# Shaping an antibody against a FeoA-like protein

The target is a ferrous iron transporter FeoA-like domain-containing protein. The site spans a helix, neighboring strands and their connecting loops, mixing charged side chains with methionine, tyrosine and accessible backbone.

Target sequence: MSGPHEKKGTKMEQGQTMTLRDVPVGERARVKKLSGEGAVKRHIMDMGITKGVEVFVRKVAPLGDPLEVTVRGYELSLRKSEAENVLVERIA

Starting antibody Fv: VH: QVQLQESGAGLVKPSETLSLTCGVAGGSVGSGIWSWIRQPPGKGLEWIGEINALLGTNYNPSLKSRVTISVDTSKSQFSLKLSSVTAADTAVYYCARLSNLEIEVPVIVYWGQGTLVTVSS VL: DIQMTQSPSILSASVGDRVTITCRASQSVYSQLAWYQQKPGKAPTLVIYDASTLASGVPSRFSGTESGTEFTLTISSLQPDDFATYYCQQYDSSSFTFGQGTKLEIK

Predicted starting complex, target first:
Amino acid sequence: MSGPHEKKGTKMEQGQTMTLRDVPVGERARVKKLSGEGAVKRHIMDMGITKGVEVFVRKVAPLGDPLEVTVRGYELSLRKSEAENVLVERIA
Amino acid sequence: QVQLQESGAGLVKPSETLSLTCGVAGGSVGSGIWSWIRQPPGKGLEWIGEINALLGTNYNPSLKSRVTISVDTSKSQFSLKLSSVTAADTAVYYCARLSNLEIEVPVIVYWGQGTLVTVSS
Amino acid sequence: DIQMTQSPSILSASVGDRVTITCRASQSVYSQLAWYQQKPGKAPTLVIYDASTLASGVPSRFSGTESGTEFTLTISSLQPDDFATYYCQQYDSSSFTFGQGTKLEIK
């Protein structure tokens, strides 16, 4: 490499792929793919959770489910079983 | 397949409120993201805003002080109100729906046919 | 707001030509860019999303590329049906913005 690439490109490449279920509270992630089928996938999309959208995990309910997230300026609750169907990449 | 049809007055006087309704068939207006887009004659497209009946609205910042988008699930409709109109608001207005199961990004997949609204004395 | 600047505003070409339309974003939009085709008197139709993915039913002569904040729409061999106005649109922010359009006219 003739010189180091800018940190911006490196940060984008360093994002780890995981499901939204596993994103820590206080973290942001970007949706890469929805893996659910039919009705489940439609429901997730109808909540505004689509490819490329940023999701912020605001908190988790006291019993560990659901997740409270922010998506496109909307606050919503998402069950962990739904969040498993949302493949994300953490934002550095 | 989702089908969209705009309706409303084609002529609105300056300073009054533009009011349009979009009838929705082949889908539930109570879910999904429903949008209004406009196009002044001979000019480009401008996103006005959107509504998700369960979660709320997002509006174009340049218009948000004058825009109200609402949904009526019992009539299978969503609506646009734009207050204090001027000649600059003359445009073709489209209602629309974002995404479907094949196209999983928030792009406009279903468009209404468009309706011209003229703002004139 | 993310500004989308298209060039050229008008493009004259002949059937069979390779044409390229350019759209530049004022900041990164992370491949969240669509291209629409609009014919006179009709609503726009989706051509490309995710910067380079063809919508269903769109001929393979259409393609999209991105480099940084610059996006291109290419038609490899122009057909009569392709004369239309083309718009790019970013969907990275919650406030969508369109380019001002490129009118593709018959030479």
């Amino acid at each position: 490499m003739s010189g180091p690439h800018e940190k911006k490109g490196t940060k984008m490449e360093q994002g780890q792929t995981m499901t939204l279920r596993d994103v820590p509270v206080g973290e942001r992630a970007r949706v890469k793919k929805l893996s659910g089928e039919g009705a489940v996938k439609r429901h997730i999309m109808d909540m505004g959770i689509t490819k490329g959208v940023e999701v912020f995990v605001r908190k988790v309910a006291p019993l560990g489910d659901p997740l409270e997230v922010t998506v496109r300026g909307y606050e919503l609750s998402l069950r962990k079983s739904e969040a498993e169907n949302v493949l994300v990449e953490r934002i550095a | 397949q989702v089908q969209l049809q705009e309706s409303g007055a084609g002529l609105v006087k300056p300073s009054e409120t533009l009011s349009l309704t979009c009838g929705v068939a082949g889908g539930s207006v109570g879910s999904g993201i429903w949008s209004w887009i406009r196009q002044p004659p001979g000019k480009g497209l401008e996103w006005i805003g959107e509504i998700n009946a369960l979660l709320g609205t997002n509006y174009n910042p340049s218009l948000k002080s004058r825009v109200t988008i609402s949904v009526d699930t019992s009539k299978s409709q969503f609506s646009l109100k734009l207050s204090s109109v001027t000649a600059a608001d003359t445009a073709v207005y489209y209602c629309a729906r974002l995404s479907n199961l094949e196209i999983e990004v928030p792009v406009i997949v279903y468009w209404g046919q468009g309706t011209l609204v003229t703002v004139s004395s | 707001d993310i500004q989308m600047t298209q060039s050229p505003s008008i493009l004259s070409a002949s059937v069979g030509d390779r044409v390229t339309i350019t759209c530049r974003a004022s900041q990164s939009v992370y491949s969240q860019l669509a291209w629409y085709q609009q014919k006179p008197g009709k609503a726009p139709t989706l051509v490309i999303y995710d910067a380079s993915t063809l919508a269903s039913g769109v001929p393979s002569r259409f393609s999209g590329t991105e480099s940084g904040t610059e996006f291109t729409l290419t038609i490899s061999s122009l057909q009569p049906d392709d004369f239309a106005t083309y718009y790019c649109q970013q969907y990275d922010s919650s406030s969508f913005t369109f380019g001002q359009g490129t009118k593709l006219e018959i030479k």

Antibody residues carry H: for the heavy chain or L: for the light chain, and target residues have no prefix. Numbering is sequential along each chain. Every structure and outcome here comes from computer prediction, with nothing measured at the bench.

In the starting model, CDR-H1 meets Asp46, CDR-H2 engages Arg72 and Tyr74, and CDR-H3 runs past Lys41, Arg42 and Lys51. The light chain reaches Arg30, Gly52 and Arg72. Each step modifies the current lead, initially this design, and is judged against it.

## 1. L:Leu54 to Arg

Problem: What happens when L:Leu54 in CDR-L2 becomes a positively charged Arg?

Solution: Predicted binding is about the same, and the change is not kept. Neither side chain holds a contact with the target, which probably explains the indifference. Elsewhere, H:Leu101 loses touch with Lys41 at no evident cost.

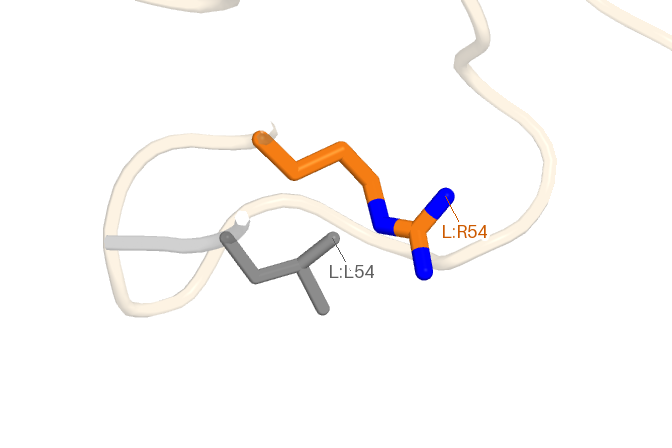
L:Leu54 to Arg, with the old side chain gray and the new one orange; target residues, blue in close-ups, are too distant to appear here. Dashes in these pictures mark polar contacts in a single prediction; the discussion ignores those that don't recur across predictions.

## 2. H:Arg97 to Gln

Problem: How does the design respond when H:Arg97 in CDR-H3 becomes a neutral Gln?

Solution: It comes out level in the prediction, so Arg stays. The salt bridge to Asp46 disappears, and Gln forms no lasting contact in its place. The bridge may be worth little overall, since pairing charges also means stripping water from them.

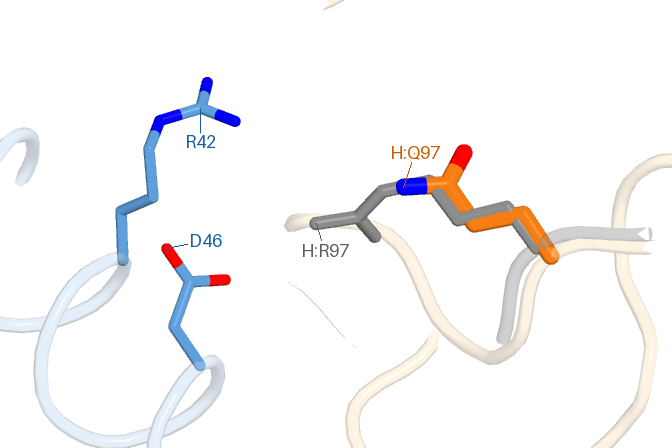
H:Arg97 to Gln, shown with target Arg42 and Asp46.

## 3. H:Ser31 to Thr and H:Leu101 to Ile

Problem: What follows from pairing H:Ser31 to Thr in CDR-H1 with H:Leu101 to Ile in CDR-H3?

Solution: The pair is computed to be neutral and is set aside. Thr still rests against Asp46 but lacks the hydrogen bond Ser makes to it. Ile keeps the contact with Arg42 and gives up Lys41. Neither lost contact appears essential here.

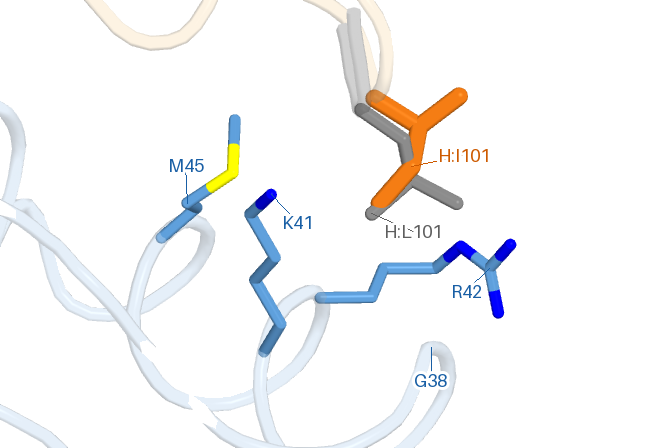
H:Leu101 to Ile, near target Lys41, Arg42 and Met45.

## 4. H:Val105 to Leu

Problem: What does one more carbon do when H:Val105 in CDR-H3 becomes Leu?

Solution: It is predicted to impair binding, and the current lead stands. Val lies against Lys51, whereas the Leu variant cannot be placed on the target reliably, so its contacts offer no explanation. Perhaps this position suits a shorter side chain that branches near the backbone.

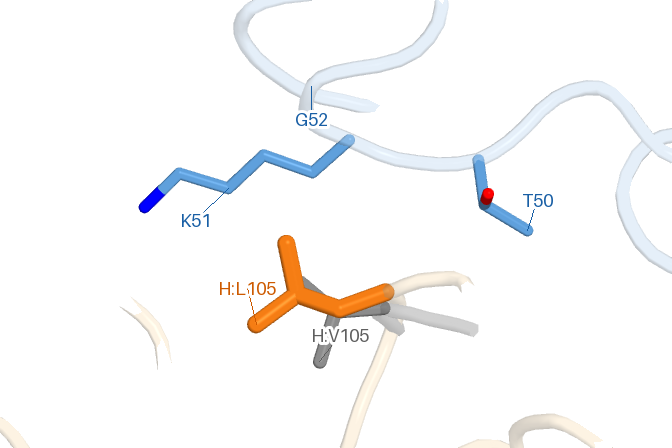
H:Val105 to Leu, with target Thr50, Lys51 and Gly52.

## 5. H:Val105 to Thr and L:Tyr30 to Leu

Problem: How does H:Val105 to Thr fare alongside L:Tyr30 to Leu in CDR-L1?

Solution: Expected binding hardly moves, and neither change is adopted. Thr, shaped much like Val, preserves the contact with Lys51. L:Leu30 stays against Arg30 but lacks the tyrosine's reach to Met12, a contact that seems dispensable.

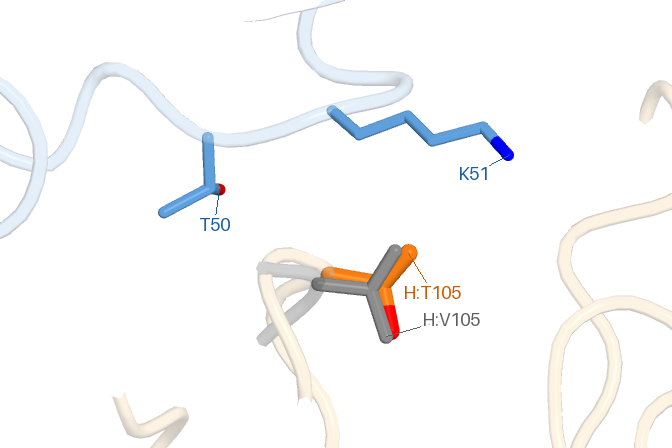
H:Val105 to Thr, beside target Thr50 and Lys51.

## 6. H:Val105 to Thr and H:Val109 to Leu

Problem: What if H:Val105 to Thr comes instead with H:Val109 to Leu, also in CDR-H3?

Solution: This pair comes out far ahead in the prediction, and both changes enter the current lead. Where Val sits against Lys51, H:Thr105 only grazes Thr50 and Lys51, and neither residue at H:109 makes sustained contact with the target. Elsewhere, H:Leu101 gains contact with Met45 and H:Pro106 with Val53, while hydrogen bonds from H:Ser31 to Asp46 and from L:Gln32 to the Gly52 backbone vanish.

The changed residues' own contacts do not explain so large a gain. The loop may settle differently, but this step alone cannot credit either change.

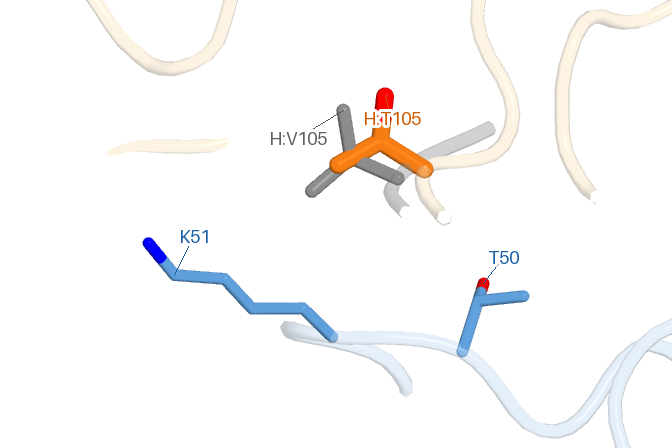
H:Val105 to Thr, with target Thr50 and Lys51 in view.

## 7. H:Leu54 to Ile

Problem: Does it matter if H:Leu54 in CDR-H2 becomes its isomer, Ile?

Solution: The change is expected to hurt, so Leu remains. Leu leans on Asp46, while Ile has no persistent target contact. Moving the branch toward the backbone plausibly leaves the side chain the wrong shape to meet the helix.

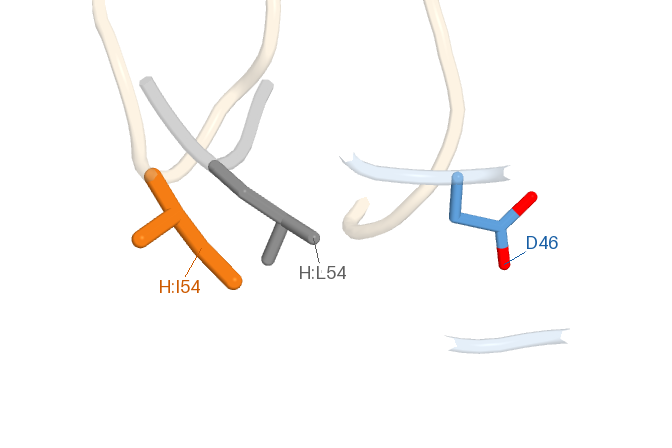
H:Leu54 to Ile, shown with target Asp46.

## 8. L:Tyr30 to Asn

Problem: What comes of changing L:Tyr30 in CDR-L1 to the small, polar Asn?

Solution: The prediction is essentially a tie, and Tyr is retained. Both side chains lie against Arg30, suggesting that this contact does not need an aromatic ring.

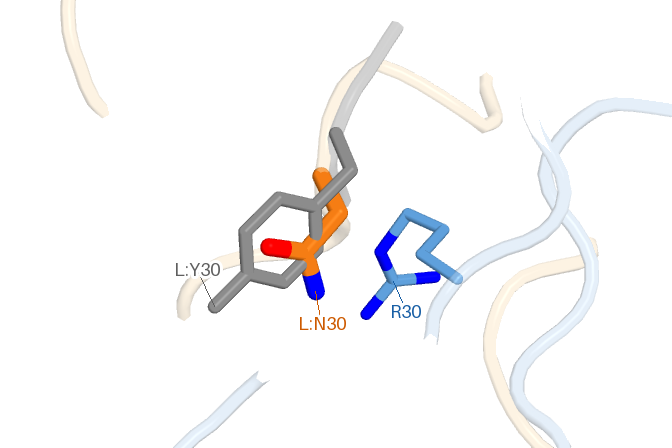
L:Tyr30 to Asn, next to target Arg30.

## 9. H:Asn100 to Asp

Problem: H:Asn100 to Asp in CDR-H3 keeps the shape and adds a charge. What is the effect?

Solution: It is computed to be strongly unfavorable and is dropped. Asn hydrogen bonds to the backbone of Met45, which Asp merely brushes. An amide can donate a hydrogen bond to a backbone carbonyl and a carboxylate cannot, a likely reason for the loss. Repulsion from nearby Asp46 may add to it.

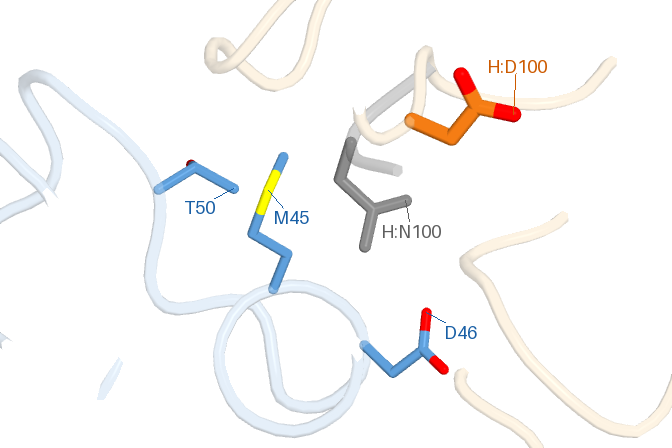
H:Asn100 to Asp, with target Met45, Asp46 and Thr50.

## 10. H:Gly32 to His

Problem: What happens when H:Gly32 in CDR-H1 acquires a side chain as His?

Solution: The variant is expected to be a weaker binder, and Gly stays. Gly only skims Asp46, whereas His lies against Arg42, hydrogen bonds to it, and bonds to Asp46 through its own backbone. However, H:Asn52 loses contact with Tyr74, H:Glu104 with Met45, and H:Pro106 with Val53. The added bulk seems to buy local contacts at the expense of the wider fit.

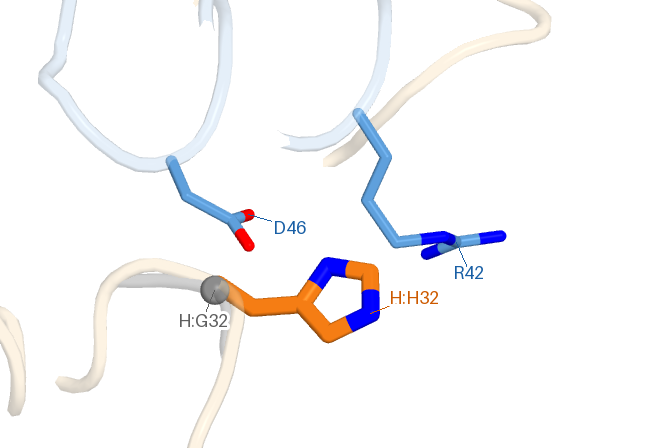
H:Gly32 to His, with the old binder laid onto the new pose beside target Arg42 and Asp46.

## 11. H:Gly56 to Leu

Problem: And what happens when H:Gly56 in CDR-H2 acquires a side chain as Leu?

Solution: This is predicted to improve binding and joins the current lead. Gly scarcely reaches Tyr74, while Leu settles against it, plausibly burying nonpolar surface on the ring.

The neighbors adjust too. H:Ala53 now meets Asp46 and forms a backbone-to-backbone hydrogen bond with it, and H:Ser31 regains its bond to that residue. H:Asn52 releases the Asp46 backbone, and H:Leu55 leaves Met47 and Tyr74. The gain may reflect this whole rearrangement.

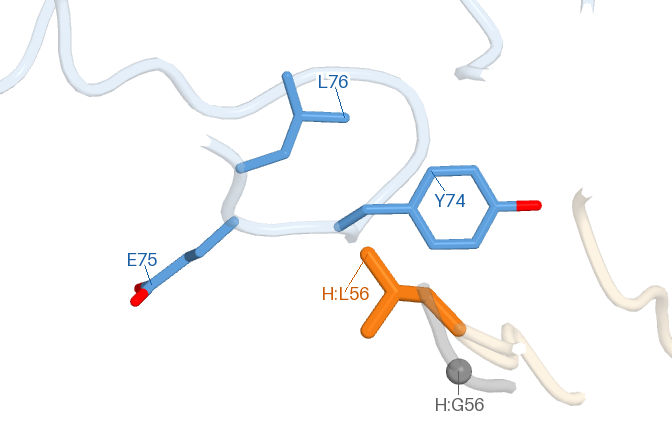
H:Gly56 to Leu, alongside target Tyr74, Glu75 and Leu76.

## 12. H:Thr105 to Val

Problem: What does returning H:Thr105 to the original Val do to CDR-H3?

Solution: It makes no clear difference to computed binding, so Thr stays. Both residues rest on Lys51, and the hydroxyl appears unimportant. By inference, H:Val109 to Leu is the likelier source of the gain in step 6, although the surrounding design has since changed.

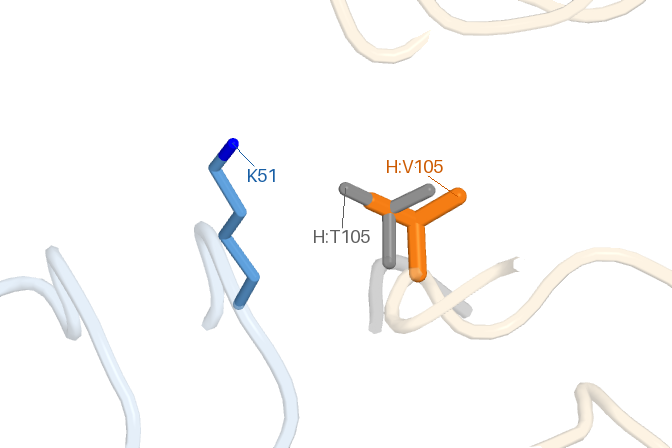
H:Thr105 to Val, beside target Lys51.

## 13. H:Pro106 to Met

Problem: How does CDR-H3 take a change from rigid H:Pro106 to flexible Met?

Solution: The change is computed to be favorable and is carried forward. Pro touches Thr50, and Met keeps that contact while extending to Gly48 and Arg72. The L:Ser93 backbone also gains a hydrogen bond to Arg72, as the H:Leu101 backbone loses one to Lys41. A long, pliable side chain probably fills the space between these target loops more fully.

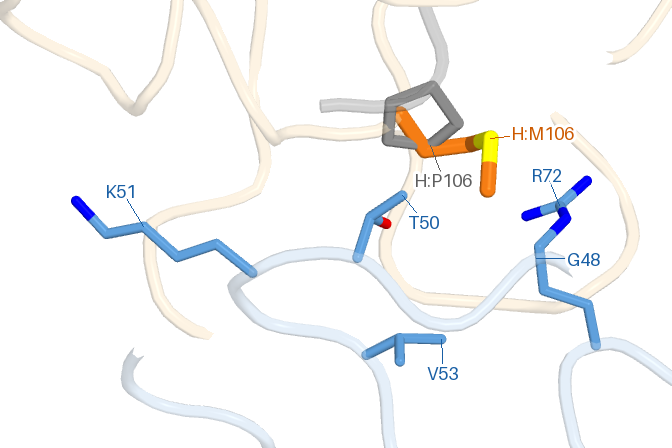
H:Pro106 to Met, among target Gly48, Thr50, Lys51, Val53 and Arg72.

## 14. H:Leu101 to Asp

Problem: What results when nonpolar H:Leu101 in CDR-H3 becomes acidic Asp?

Solution: The two designs are expected to bind about equally, and Leu is kept. Leu lies along Lys41 and Arg42, while Asp forms a salt bridge with Arg42. These basic side chains offer both hydrocarbon stems and charged tips, so one kind of contact may substitute for the other.

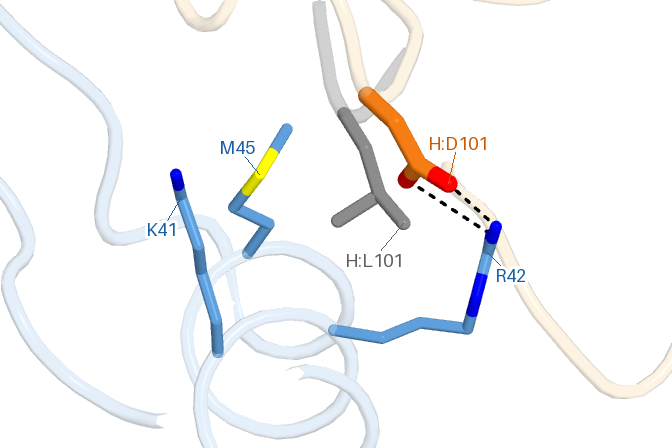
H:Leu101 to Asp, with target Lys41, Arg42 and Met45.

## 15. H:Ala53 to Phe and L:Tyr30 to Asp

Problem: Where does the design land with H:Ala53 to Phe in CDR-H2 and L:Tyr30 to Asp in CDR-L1?

Solution: It comes out behind in the prediction, and both changes are discarded. L:Asp30 adds a salt bridge to the existing contact with Arg30. Phe spreads over His43, Asp46 and Met47 but loses alanine's backbone hydrogen bond with Asp46. Hydrogen bonds from H:Ser31 to Asp46 and from H:Asn52 to the Met47 backbone also go, as does the packing of H:Glu50 against Tyr74. Crowding by Phe is a plausible cause, though neither change is tested alone.

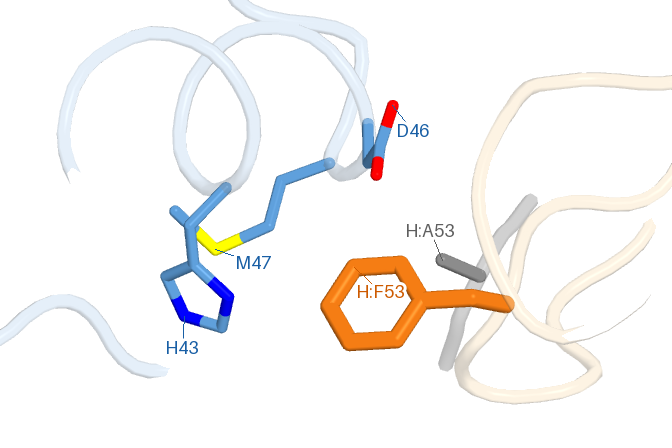
H:Ala53 to Phe, near target His43, Asp46 and Met47.

## 16. H:Asn52 to Lys and L:Tyr30 to Arg

Problem: What about adding positive charge to the same loops, through H:Asn52 to Lys and L:Tyr30 to Arg?

Solution: Together they are expected to hurt, leaving the current lead in place. Lys touches Gly48 and Tyr74 but gives up asparagine's hold on Met47, including the hydrogen bond to its backbone. L:Arg30 still lies against target Arg30, now bringing like charges together.

H:Glu50 also loses its salt bridge with Arg72 and its hydrogen bond and packing with Tyr74. New hydrogen bonds from H:Leu101 to Lys41 and from H:Glu104 to Leu34 apparently do not compensate. Either change, or both, could be responsible.

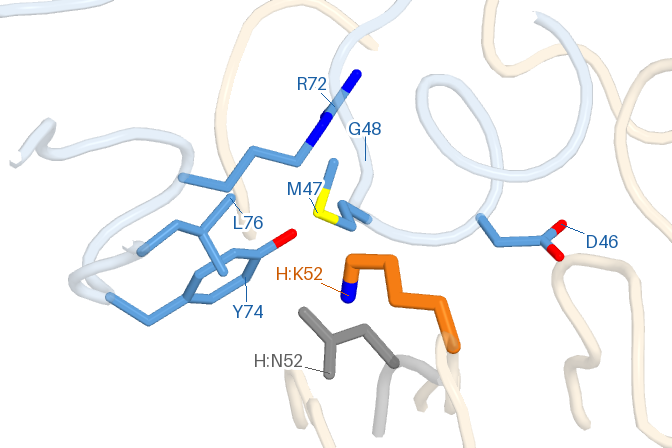
H:Asn52 to Lys, with target residues including Met47, Gly48, Arg72 and Tyr74.

## 17. L:Ser28 to Tyr

Problem: What does enlarging L:Ser28 in CDR-L1 to Tyr do?

Solution: Modelled binding is roughly unchanged, and Ser remains. Ser makes only glancing contact with Lys7, and Tyr finds no stable partner, so this position probably lies at the margin of the interface.

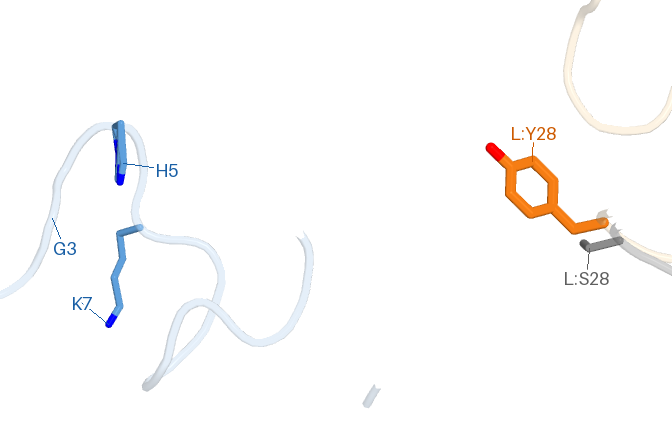
L:Ser28 to Tyr, shown with target Gly3, His5 and Lys7.

## The resulting design

The best design overall is the lead from step 13, carrying H:Gly56 to Leu, H:Val105 to Thr, H:Pro106 to Met and H:Val109 to Leu. It is expected to be a much stronger binder than the start, and its interface is predicted with confidence.

Final sequence: VH: QVQLQESGAGLVKPSETLSLTCGVAGGSVGSGIWSWIRQPPGKGLEWIGEINALLLTNYNPSLKSRVTISVDTSKSQFSLKLSSVTAADTAVYYCARLSNLEIETMVILYWGQGTLVTVSS VL: DIQMTQSPSILSASVGDRVTITCRASQSVYSQLAWYQQKPGKAPTLVIYDASTLASGVPSRFSGTESGTEFTLTISSLQPDDFATYYCQQYDSSSFTFGQGTKLEIK

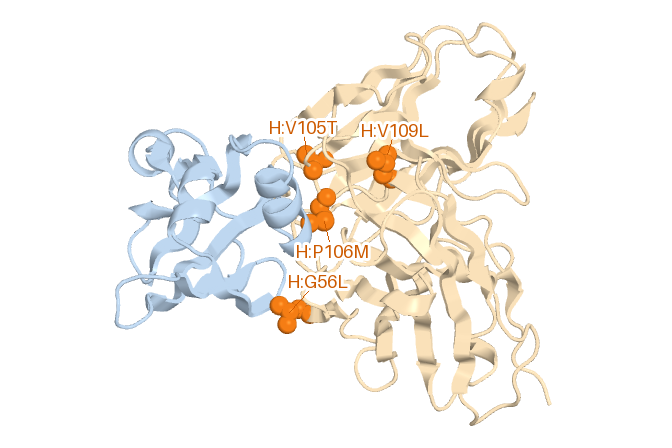
The whole final complex, with the target pale blue, the binder pale orange and side chains that differ from the start as orange spheres.

## What this target wants from a binder

Along the target helix, the predictions favor a close fit with hydrogen bonds. H:Ser31 and the backbones of small H:Gly32 and H:Ala53 engage Asp46, while H:Asn52 bonds to the Met47 backbone. Leu is preferred to Ile at H:54, and a neutral amide is strongly preferred to an acid at H:100.

Around Arg72 and Tyr74, they favor nonpolar side chains with reach: H:Leu56 against Tyr74 and Leu76, and H:Met106 across Gly48, Thr50 and Arg72. Compact Val or Thr suits H:105 beside Lys51, and Leu at H:109 appears to help indirectly. The modelled interface also pairs H:Glu50 with Arg72, H:Glu104 with Lys41 and L:Asp92 with Arg30, although no step changes these acids.

The predictions leave latitude at H:97, H:101, L:28, L:54 and, among the neutral residues tried, L:30. They disfavor His at H:32, Leu at H:105 and especially Asp at H:100. Less certainly, since the evidence comes from paired changes, they argue against bulk at H:53 and positive charge at H:52 or L:30.